Side-chain replacements in a minibinder against a Nakamurella PAS fold-3 domain

The site on this PAS fold-3 domain protein from Nakamurella asks a binder to cover a largely nonpolar face of β-strands while accommodating the charged and polar side chains around it. The starting design is a 90-residue minibinder that lays two helices across this face.

Target sequence: MAGQCLPPTGDSRQDDLHAAHRTEHVERPAGVKGGFRLCLPTGQWWWSPGMFRLHGYPPHQWRSLRPSTRLLLTHRHPADRSAFAQAWTHLLETGGVMAVRYRIVGVDGVVRPVFAMAYFDRPAGAAGRAGGEITGVMQSDE

Starting binder sequence: DDDEEELEDEAFEEALEELSGEFDELKRAYEKFMRAKRKAEEGEGGEPLVEEVEKKKKKFTRAFKKFIRKLKRKMRELREELRRERRRRQ

Folding the sequences together gives this model.
């Protein structure tokens, strides 16, 4: 095992997370769902209403917002940025599915844990990630 | 413009509600895949753990592709219904 080995079962992050989440348990309704698409040739995103809600935007603002990769990344919790970036890059390079858990820092200051899934049917024969569409969904975690 | 965006937004939200059971099944496949990944990362990464991750990834991929196809089909149906409804109200 490399010298970066973490404590096995007593991972303090898991214990801290349990303690931090006890006041937020069970009473949450079924999580808000968001849908998104990214057209890779154009770089254009589509965000469903739920995506804007998950990021803390009130409805009257979402028509004036233009979703972007920069906007998505800006809302990532700093501790989750590296892991998310790795998963996203892997998806672009290999296609297939991405499945990650991370936290959104909303414009309203609320931190929302989400689970996110994306699918990229990478075009056959393409040298890279020039074509195709990424489709995904996410939901606030319990 | 705005009408098309509203129709797409409404159709998506309604489609997700109508496909809630399918979404729950997809979520379970996702959770199994994530659990397998975590075990492989925490363990020494022996062949059985790697095979299990690949097996779960394939199942999740198949389920997600199927869900996306159902979602797109349902959205098309709902957009057409919503257009008809708006024409009747005009």
């Amino acid at each position: 095992m490399a010298g970066q080995c973490l404590p096995p079962t007593g991972d303090s992050r898991q214990d801290d997370l349990h303690a931090a989440h006890r006041t937020e348990h069970v009473e949450r309704p079924a999580g808000v769902k968001g849908g998104f698409r990214l057209c890779l040739p154009t770089g254009q995103w589509w965000w469903s209403p739920g995506m804007f809600r998950l990021h803390g935007y009130p409805p009257h603002q979402w028509r004036s917002l233009r979703p972007s990769t920069r906007l998505l990344l800006t809302h990532r919790h700093p501790a989750d940025r590296s892991a998310f970036a790795q998963a996203w890059t892997h998806l672009l390079e290999t296609g297939g599915v991405m499945a990650v858990r991370y936290r959104i820092v909303g414009v309203d200051g609320v931190v929302r844990p989400v689970f996110a899934m994306a699918y990229f049917d990478r075009p056959a024969g393409a040298a890279g990630r020039a074509g195709g569409e990424i489709t995904g969904v996410m939901q606030s975690d319990e | 413009d705005d009408d098309e965006e509203e129709l797409e937004d409404e159709a998506f939200e309604e489609a997700l509600e109508e496909l809630s059971g399918e979404f729950d099944e997809l979520k379970r496949a996702y959770e199994k895949f994530m659990r397998a990944k975590r075990k492989a990362e925490e363990g020494e990464g022996g062949e059985p753990l790697v095979e299990e991750v690949e097996k779960k990834k394939k199942k999740f991929t198949r389920a997600f592709k199927k869900f996306i196809r159902k979602l797109k089909r349902k959205m098309r149906e709902l957009r057409e219904e919503l257009r008809r409804e708006r024409r009747r109200r005009q």

The target's Val97, Ala99, Phe115, Met117, Tyr119 and Val137 form the main nonpolar surface, which both binder helices touch. The first helix also reaches target Lys33, Arg37, Trp46 and Pro49. All structures and changes in binding described here are computed by a model, not measured. Each round modifies the parent sequence, meaning the best design up to that point.

Round 1. E13D/T61H decreases predicted affinity. Binder Asp13 keeps the glutamate's contact with target Pro49 and its hydrogen bond to the Gly50 backbone, and binder His61 rests on target Val97 as the threonine does. The contacts do not explain the loss, and the starting design remains the parent sequence.

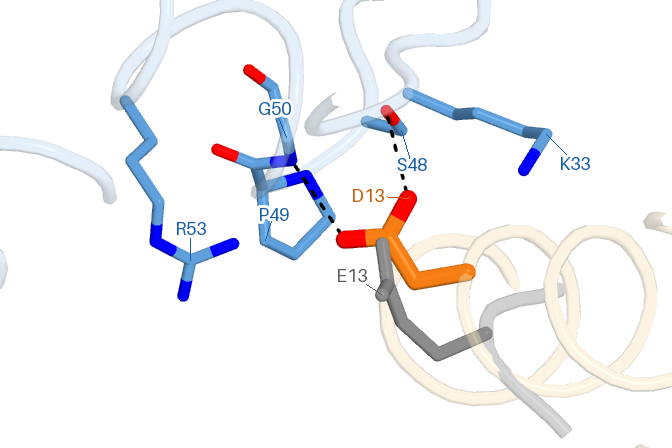
E13D beside target Pro49, Gly50 and Arg53, with the old side chain gray, the new one orange and target residues blue. These views use one predicted model apiece and draw its polar contacts as dashes; the text counts only contacts that most of the models share.

Round 2. With K27E, predicted affinity decreases sharply. This first-helix position stays against target Phe115 as the binder shifts, but trades a hydrogen bond to target Gln139 for a salt bridge with Arg101. The new carboxylate also lies near target Asp141, so repulsion may outweigh the added ion pair. The replacement is dropped.

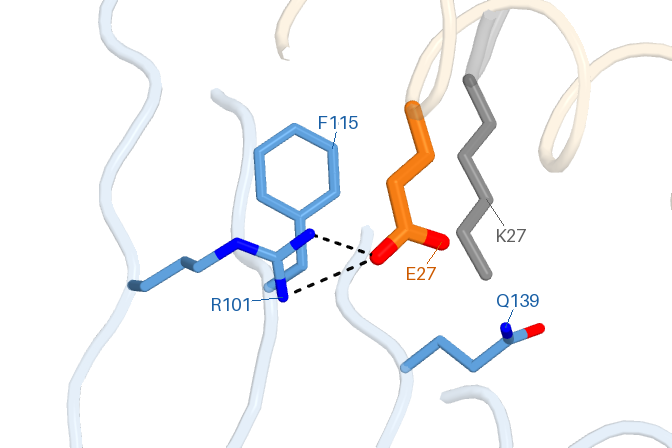
K27E with target Arg101, Phe115 and Gln139, the old binder overlaid on the new pose.

Round 3. E13R/K72G brings a large decrease in predicted affinity and is discarded. In the parent sequence, Glu13 engages target Pro49 and Gly50, and Lys72 pairs with target Glu133. The variant cannot be placed reliably, so its contacts are unknown. Arginine near target Arg53 could be repulsive, and glycine could loosen the second helix.

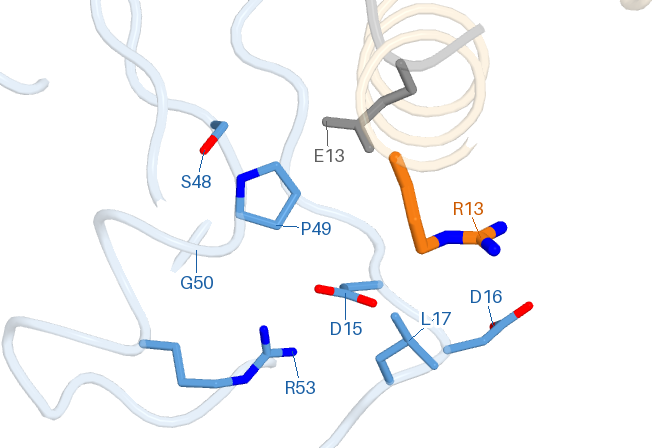
E13R with target Pro49, Gly50 and Arg53.

Round 4. F23L/F64M leaves predicted affinity about level. Binder Leu23 retains target Lys33 but gives up Phe115, Met117, Val137 and Gln139. Binder Met64 keeps target Met117 and Ala118, exchanging Tyr119 and Val137 for Val97. The binder shifts and brings its Ile68 against target Tyr119, so nonpolar repacking may offset the losses. The parent sequence stays.

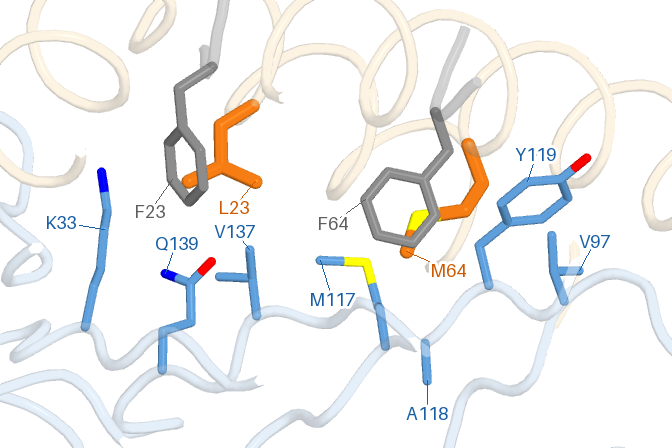
F23L/F64M among target Lys33, Val97, Met117, Tyr119 and Val137.

Round 5. The single replacement I68A decreases predicted affinity steeply and is not kept. On the second helix, isoleucine touches target Thr135, whereas alanine touches Tyr119. The methyl group probably fills too little space, and a new hydrogen bond from binder Asp9 to target Trp46 does not compensate.

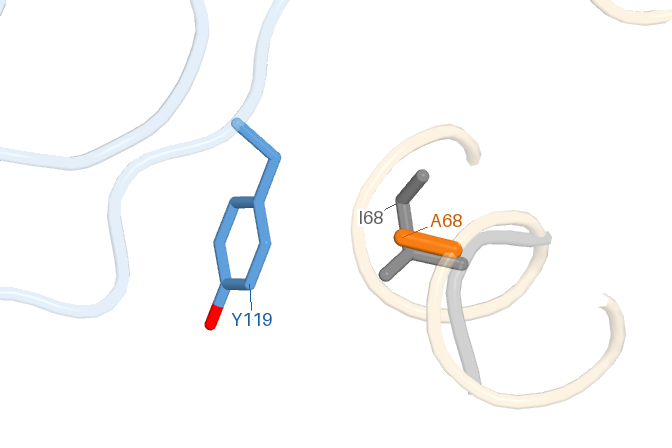
I68A beside target Tyr119, the old binder overlaid on the new pose.

Round 6. Y30F increases predicted affinity and enters the parent sequence. The first-helix ring still covers target Ala99, Phe115 and Met117 and now meets Arg101, while the hydrogen bond to the Val100 backbone disappears. Binder Asp9 gains a hydrogen bond to target Trp46, and binder Lys27 loses one to target Gln139. Burying the tyrosine hydroxyl plausibly costs more than its hydrogen bond returns.

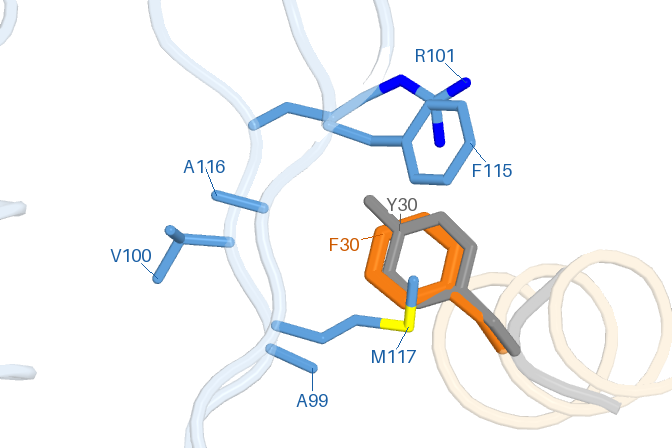
Y30F with target Ala99, Val100, Arg101, Phe115 and Met117, the old binder overlaid on the new pose.

Round 7. After L16F/K37E, predicted affinity decreases, and the pair is set aside. Binder Phe16 adds target Val137 to the existing Lys33 contact, while binder position 37 loses its faint contact with target Ala99. The binder's Phe23 and Phe33 also leave target Lys33 and Ala99, respectively. The larger ring may disturb neighbouring packing, although other contacts form and the charge reversal could also contribute.

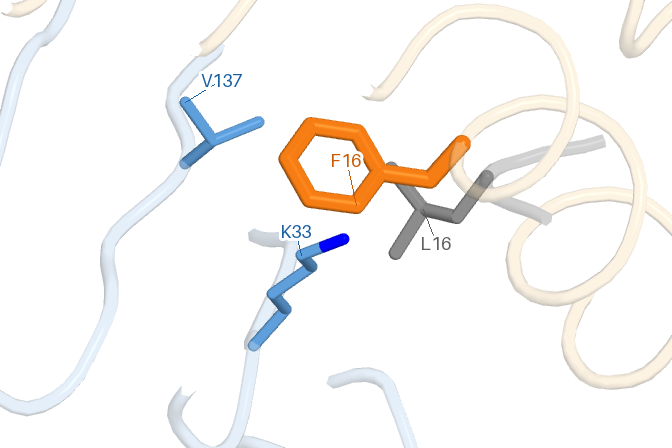
L16F beside target Lys33 and Val137.

Round 8. E8Y/E42I yields an increase in predicted affinity, and both replacements carry forward. Early in the first helix, Tyr8 replaces a salt bridge to target Arg37 with a hydrogen bond and packing against that residue, while still touching Trp46. An aromatic ring suits the flat guanidinium and indole groups. Binder position 42 has no stable target contact before or after, making Tyr8 the likelier contributor, though its effect is not isolated.

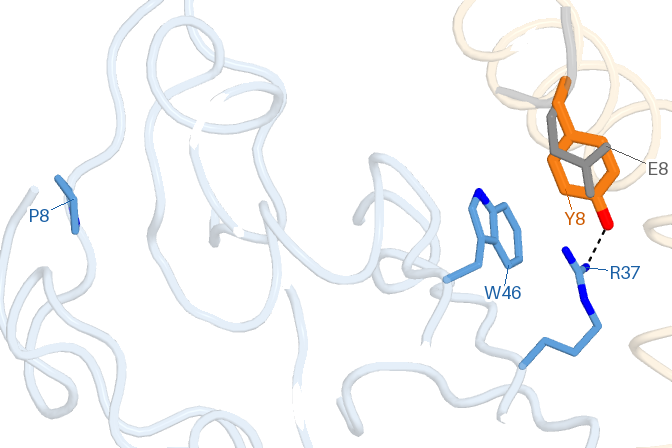
E8Y with target Pro8, Arg37 and Trp46.

Round 9. K27L/F64N greatly decreases predicted affinity and is rejected. Binder Leu27 still meets target Phe115, but binder Asn64 reaches only target Val97 and Met117, leaving Ala118, Tyr119 and Val137. The binder moves, and its Glu13 loses target Pro49, Gly50 and Arg53. A polar amide on this nonpolar surface is a likely cost, alongside any effect of removing the lysine.

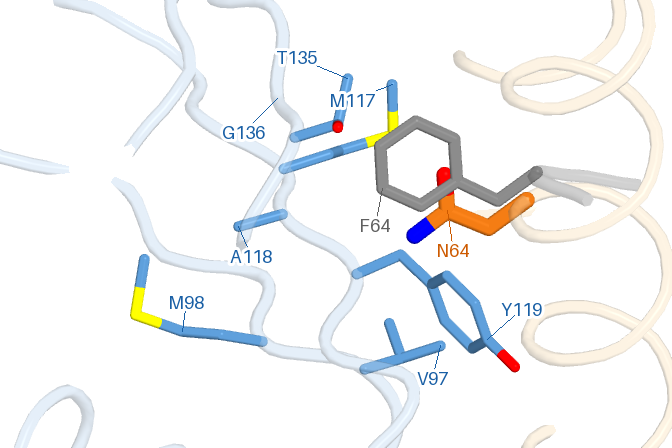
F64N among target Val97, Met117, Ala118 and Tyr119.

Round 10. For F12N/F64M, the decrease in predicted affinity is large, and neither is retained. Binder Asn12 keeps target Trp46 but loses Gly35 and Ser48, while binder Met64 touches target Val97 and Met117 in a shifted pose. Because Met64 is tolerated in round 4, albeit in another background, suspicion falls on losing binder Phe12, whose ring can fill the space over a glycine.

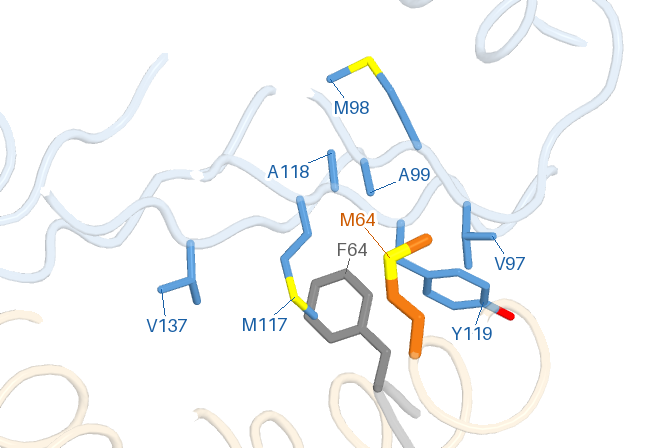
F64M among target Val97, Met117, Tyr119 and Val137.

Round 11. D9E/F30L decreases predicted affinity, leaving the parent sequence in place. Binder Glu9 stays on target Pro49 without the hydrogen bond to Trp46. Binder Leu30 holds target Ala99 and Phe115 but no longer reaches Arg101 or Met117, and the pose changes. Leucine may be too small to span the patch that the ring covers.

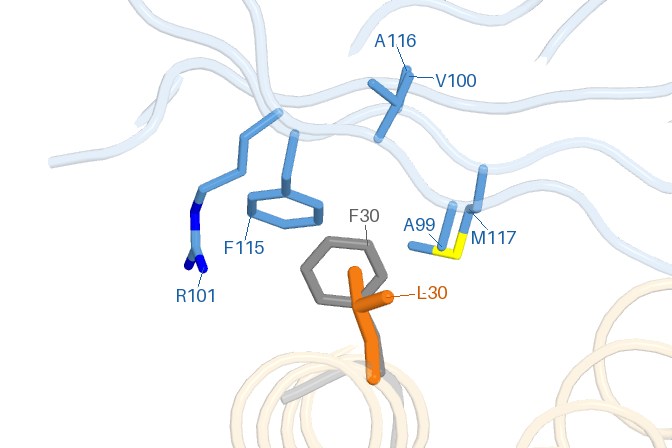
F30L with target Ala99, Arg101, Phe115 and Met117.

Round 12. With E6A/D9A, predicted affinity is essentially unchanged, and the alanines are not adopted. Binder position 6 loses a salt bridge to target Arg63, and position 9 loses its hydrogen bond to target Trp46 while still touching Pro49. Both polar links appear dispensable, which points toward F30L as the main cost in round 11.

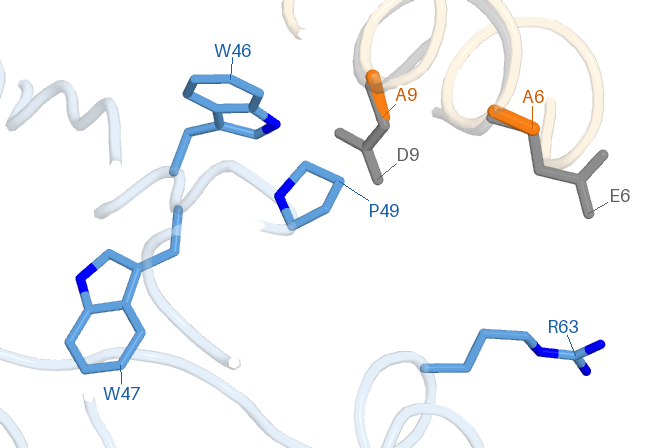
E6A/D9A near target Trp46, Pro49 and Arg63.

Round 13. F60L/I68L increases predicted affinity, and both second-helix leucines join the parent sequence. Binder Leu60 keeps target Met117 but releases Val97 and Ala99, and binder position 68 moves from target Thr135 to Tyr119. The binder's Phe64 now reaches target Val97, and its Phe30 reaches target Val100, although its Met34 leaves target Ala99. The pair may let these rings settle better. Alanine at position 68 also touches target Tyr119 in round 5, so any benefit there probably requires leucine's bulk.

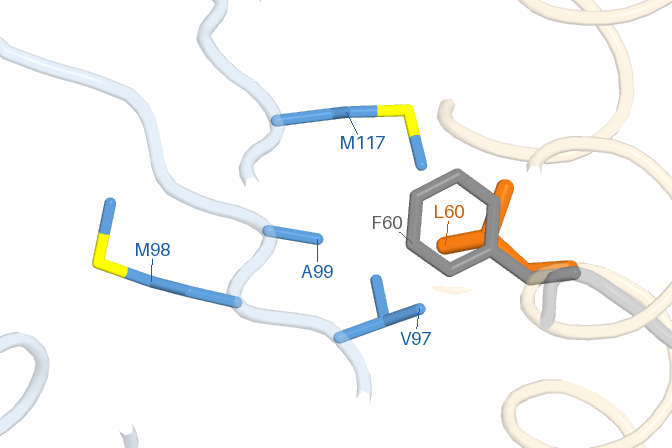
F60L beside target Val97, Ala99 and Met117.

Round 14. T61V makes no appreciable difference to predicted affinity and is not carried forward. Valine and threonine have similar shapes and both lie against target Val97, suggesting that the hydroxyl matters little. Binder Phe33 loses target Ala99 without evident penalty.

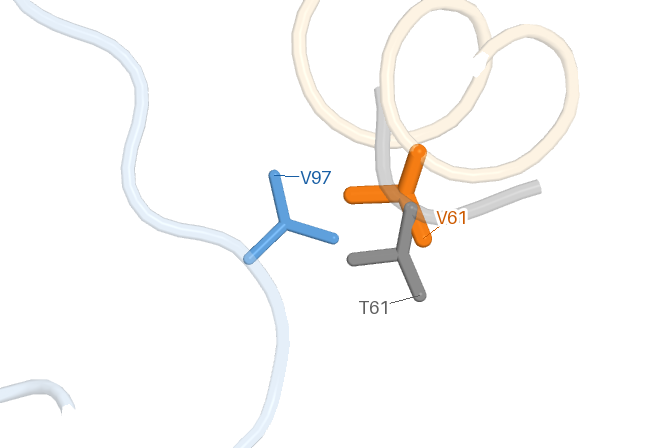
T61V beside target Val97.

Round 15. Under Y8R/F64V, predicted affinity decreases, so the parent sequence stands. Binder Arg8 still touches target Trp46 but puts a positive charge beside Arg37 in place of tyrosine's hydrogen bond and packing. Binder Val64 keeps target Val97 and Met117 and loses Ala118, Tyr119 and Val137 as the binder shifts. Repulsion and reduced coverage could each contribute.

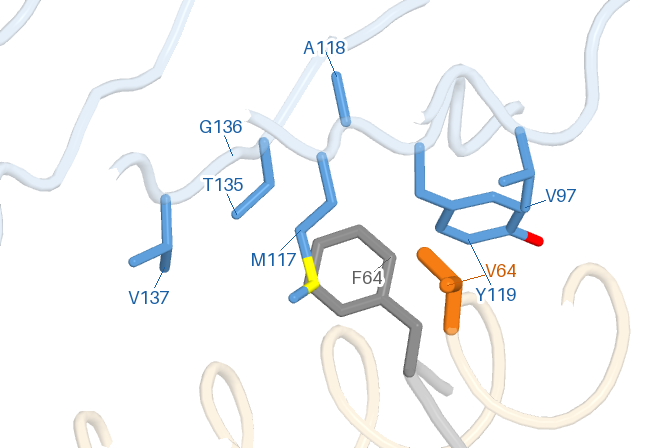
F64V among target Val97, Met117, Ala118, Tyr119 and Val137.

Round 16. K65I/F67G produces a steep decrease in predicted affinity and is dropped. Binder Ile65 touches target Tyr119 as the lysine does, and binder position 67 loses only a marginal contact with target Val137. The pose moves, but these contacts explain little. Exchanging a large ring for glycine may weaken the second helix or its packing within the binder.

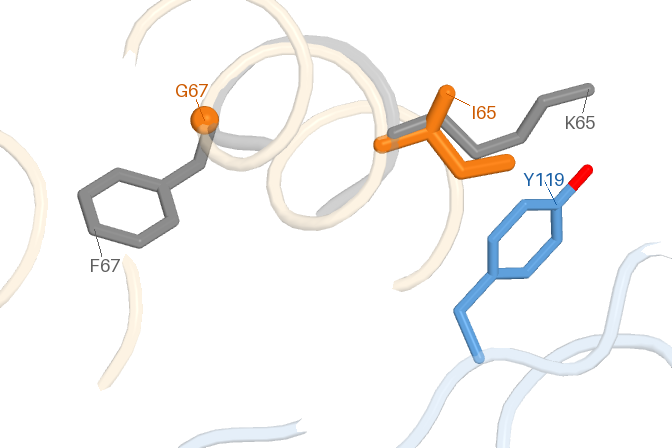
K65I/F67G near target Tyr119, the old binder overlaid on the new pose.

Round 17. E31D/K37L holds predicted affinity roughly steady and is not adopted. Binder Asp31 forms a salt bridge with target Arg101, which the glutamate only grazes, while binder position 37 has no lasting target contact in either form. Binder Lys27 now lies near the same arginine, and that repulsion may cancel the gain.

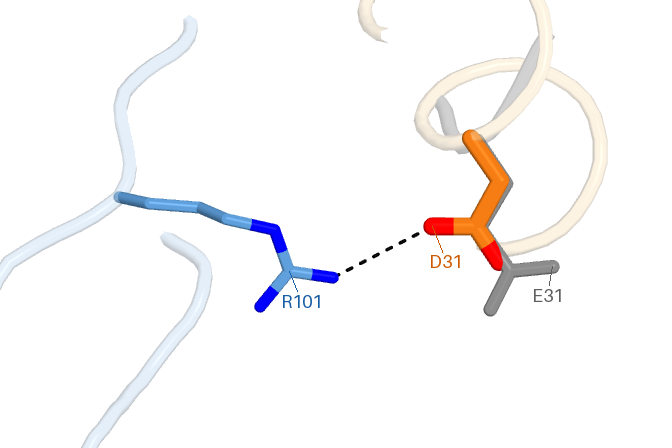
E31D beside target Arg101, the old binder overlaid on the new pose.

Round 18. Following E6K/L60Y, predicted affinity stays about the same, and the parent sequence is retained. Binder Tyr60 adds target Val97 and Ala99 to the Met117 contact, but the binder's Phe30 and Phe33 lose target Met117 and Ala99, respectively. Binder position 6, previously without a stable contact, now sets a positive charge against target Arg63. These costs may balance the added packing and new polar links to target Lys33.

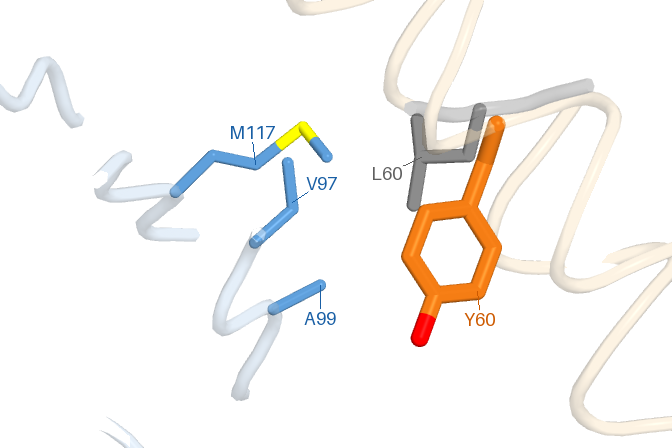
L60Y with target Val97, Ala99 and Met117.

The best design overall is that of round 13, carrying E8Y/Y30F/E42I/F60L/I68L. Its predicted affinity is far higher than that of the starting design, and its interface is modelled with confidence.

Final binder sequence: DDDEEELYDEAFEEALEELSGEFDELKRAFEKFMRAKRKAEIGEGGEPLVEEVEKKKKKLTRAFKKFLRKLKRKMRELREELRRERRRRQ

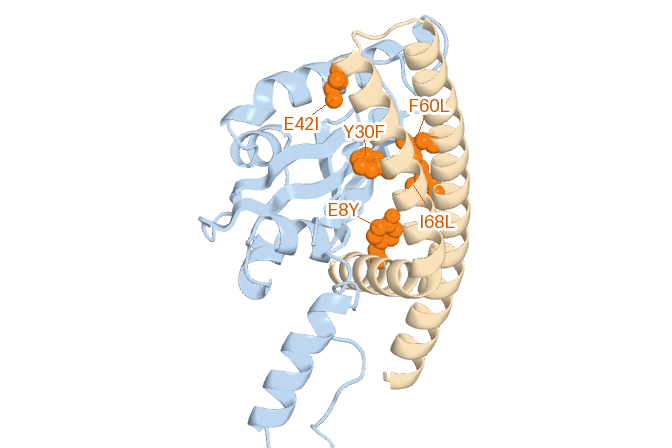
The final complex, with the target pale blue, the binder pale orange and side chains that differ from the start as orange spheres.

The predictions favor a binder that covers the target's strands with well-fitted nonpolar side chains. Binder positions 30 and 64 carry much of this packing around target Met117. Phenylalanine is preferred to tyrosine at 30, and probably to leucine. Position 64 suits phenylalanine, with methionine tolerated in one pairing, whereas variants carrying asparagine or valine fare worse. Position 68 appears to need a bulky aliphatic group, and leucines at 60 and 68 are favored together.

Near target Arg37 and Trp46, the predictions favor designs with binder Tyr8 and Phe12, and near target Gly50 and Arg53, those with binder Glu13, although this evidence comes from paired replacements. They disfavor an acid at binder position 27 and alanine at 68. Less directly, they warn against arginine beside the target's arginines and glycine within the second helix. Extra salt bridges at the edge of the site bring no clear predicted benefit.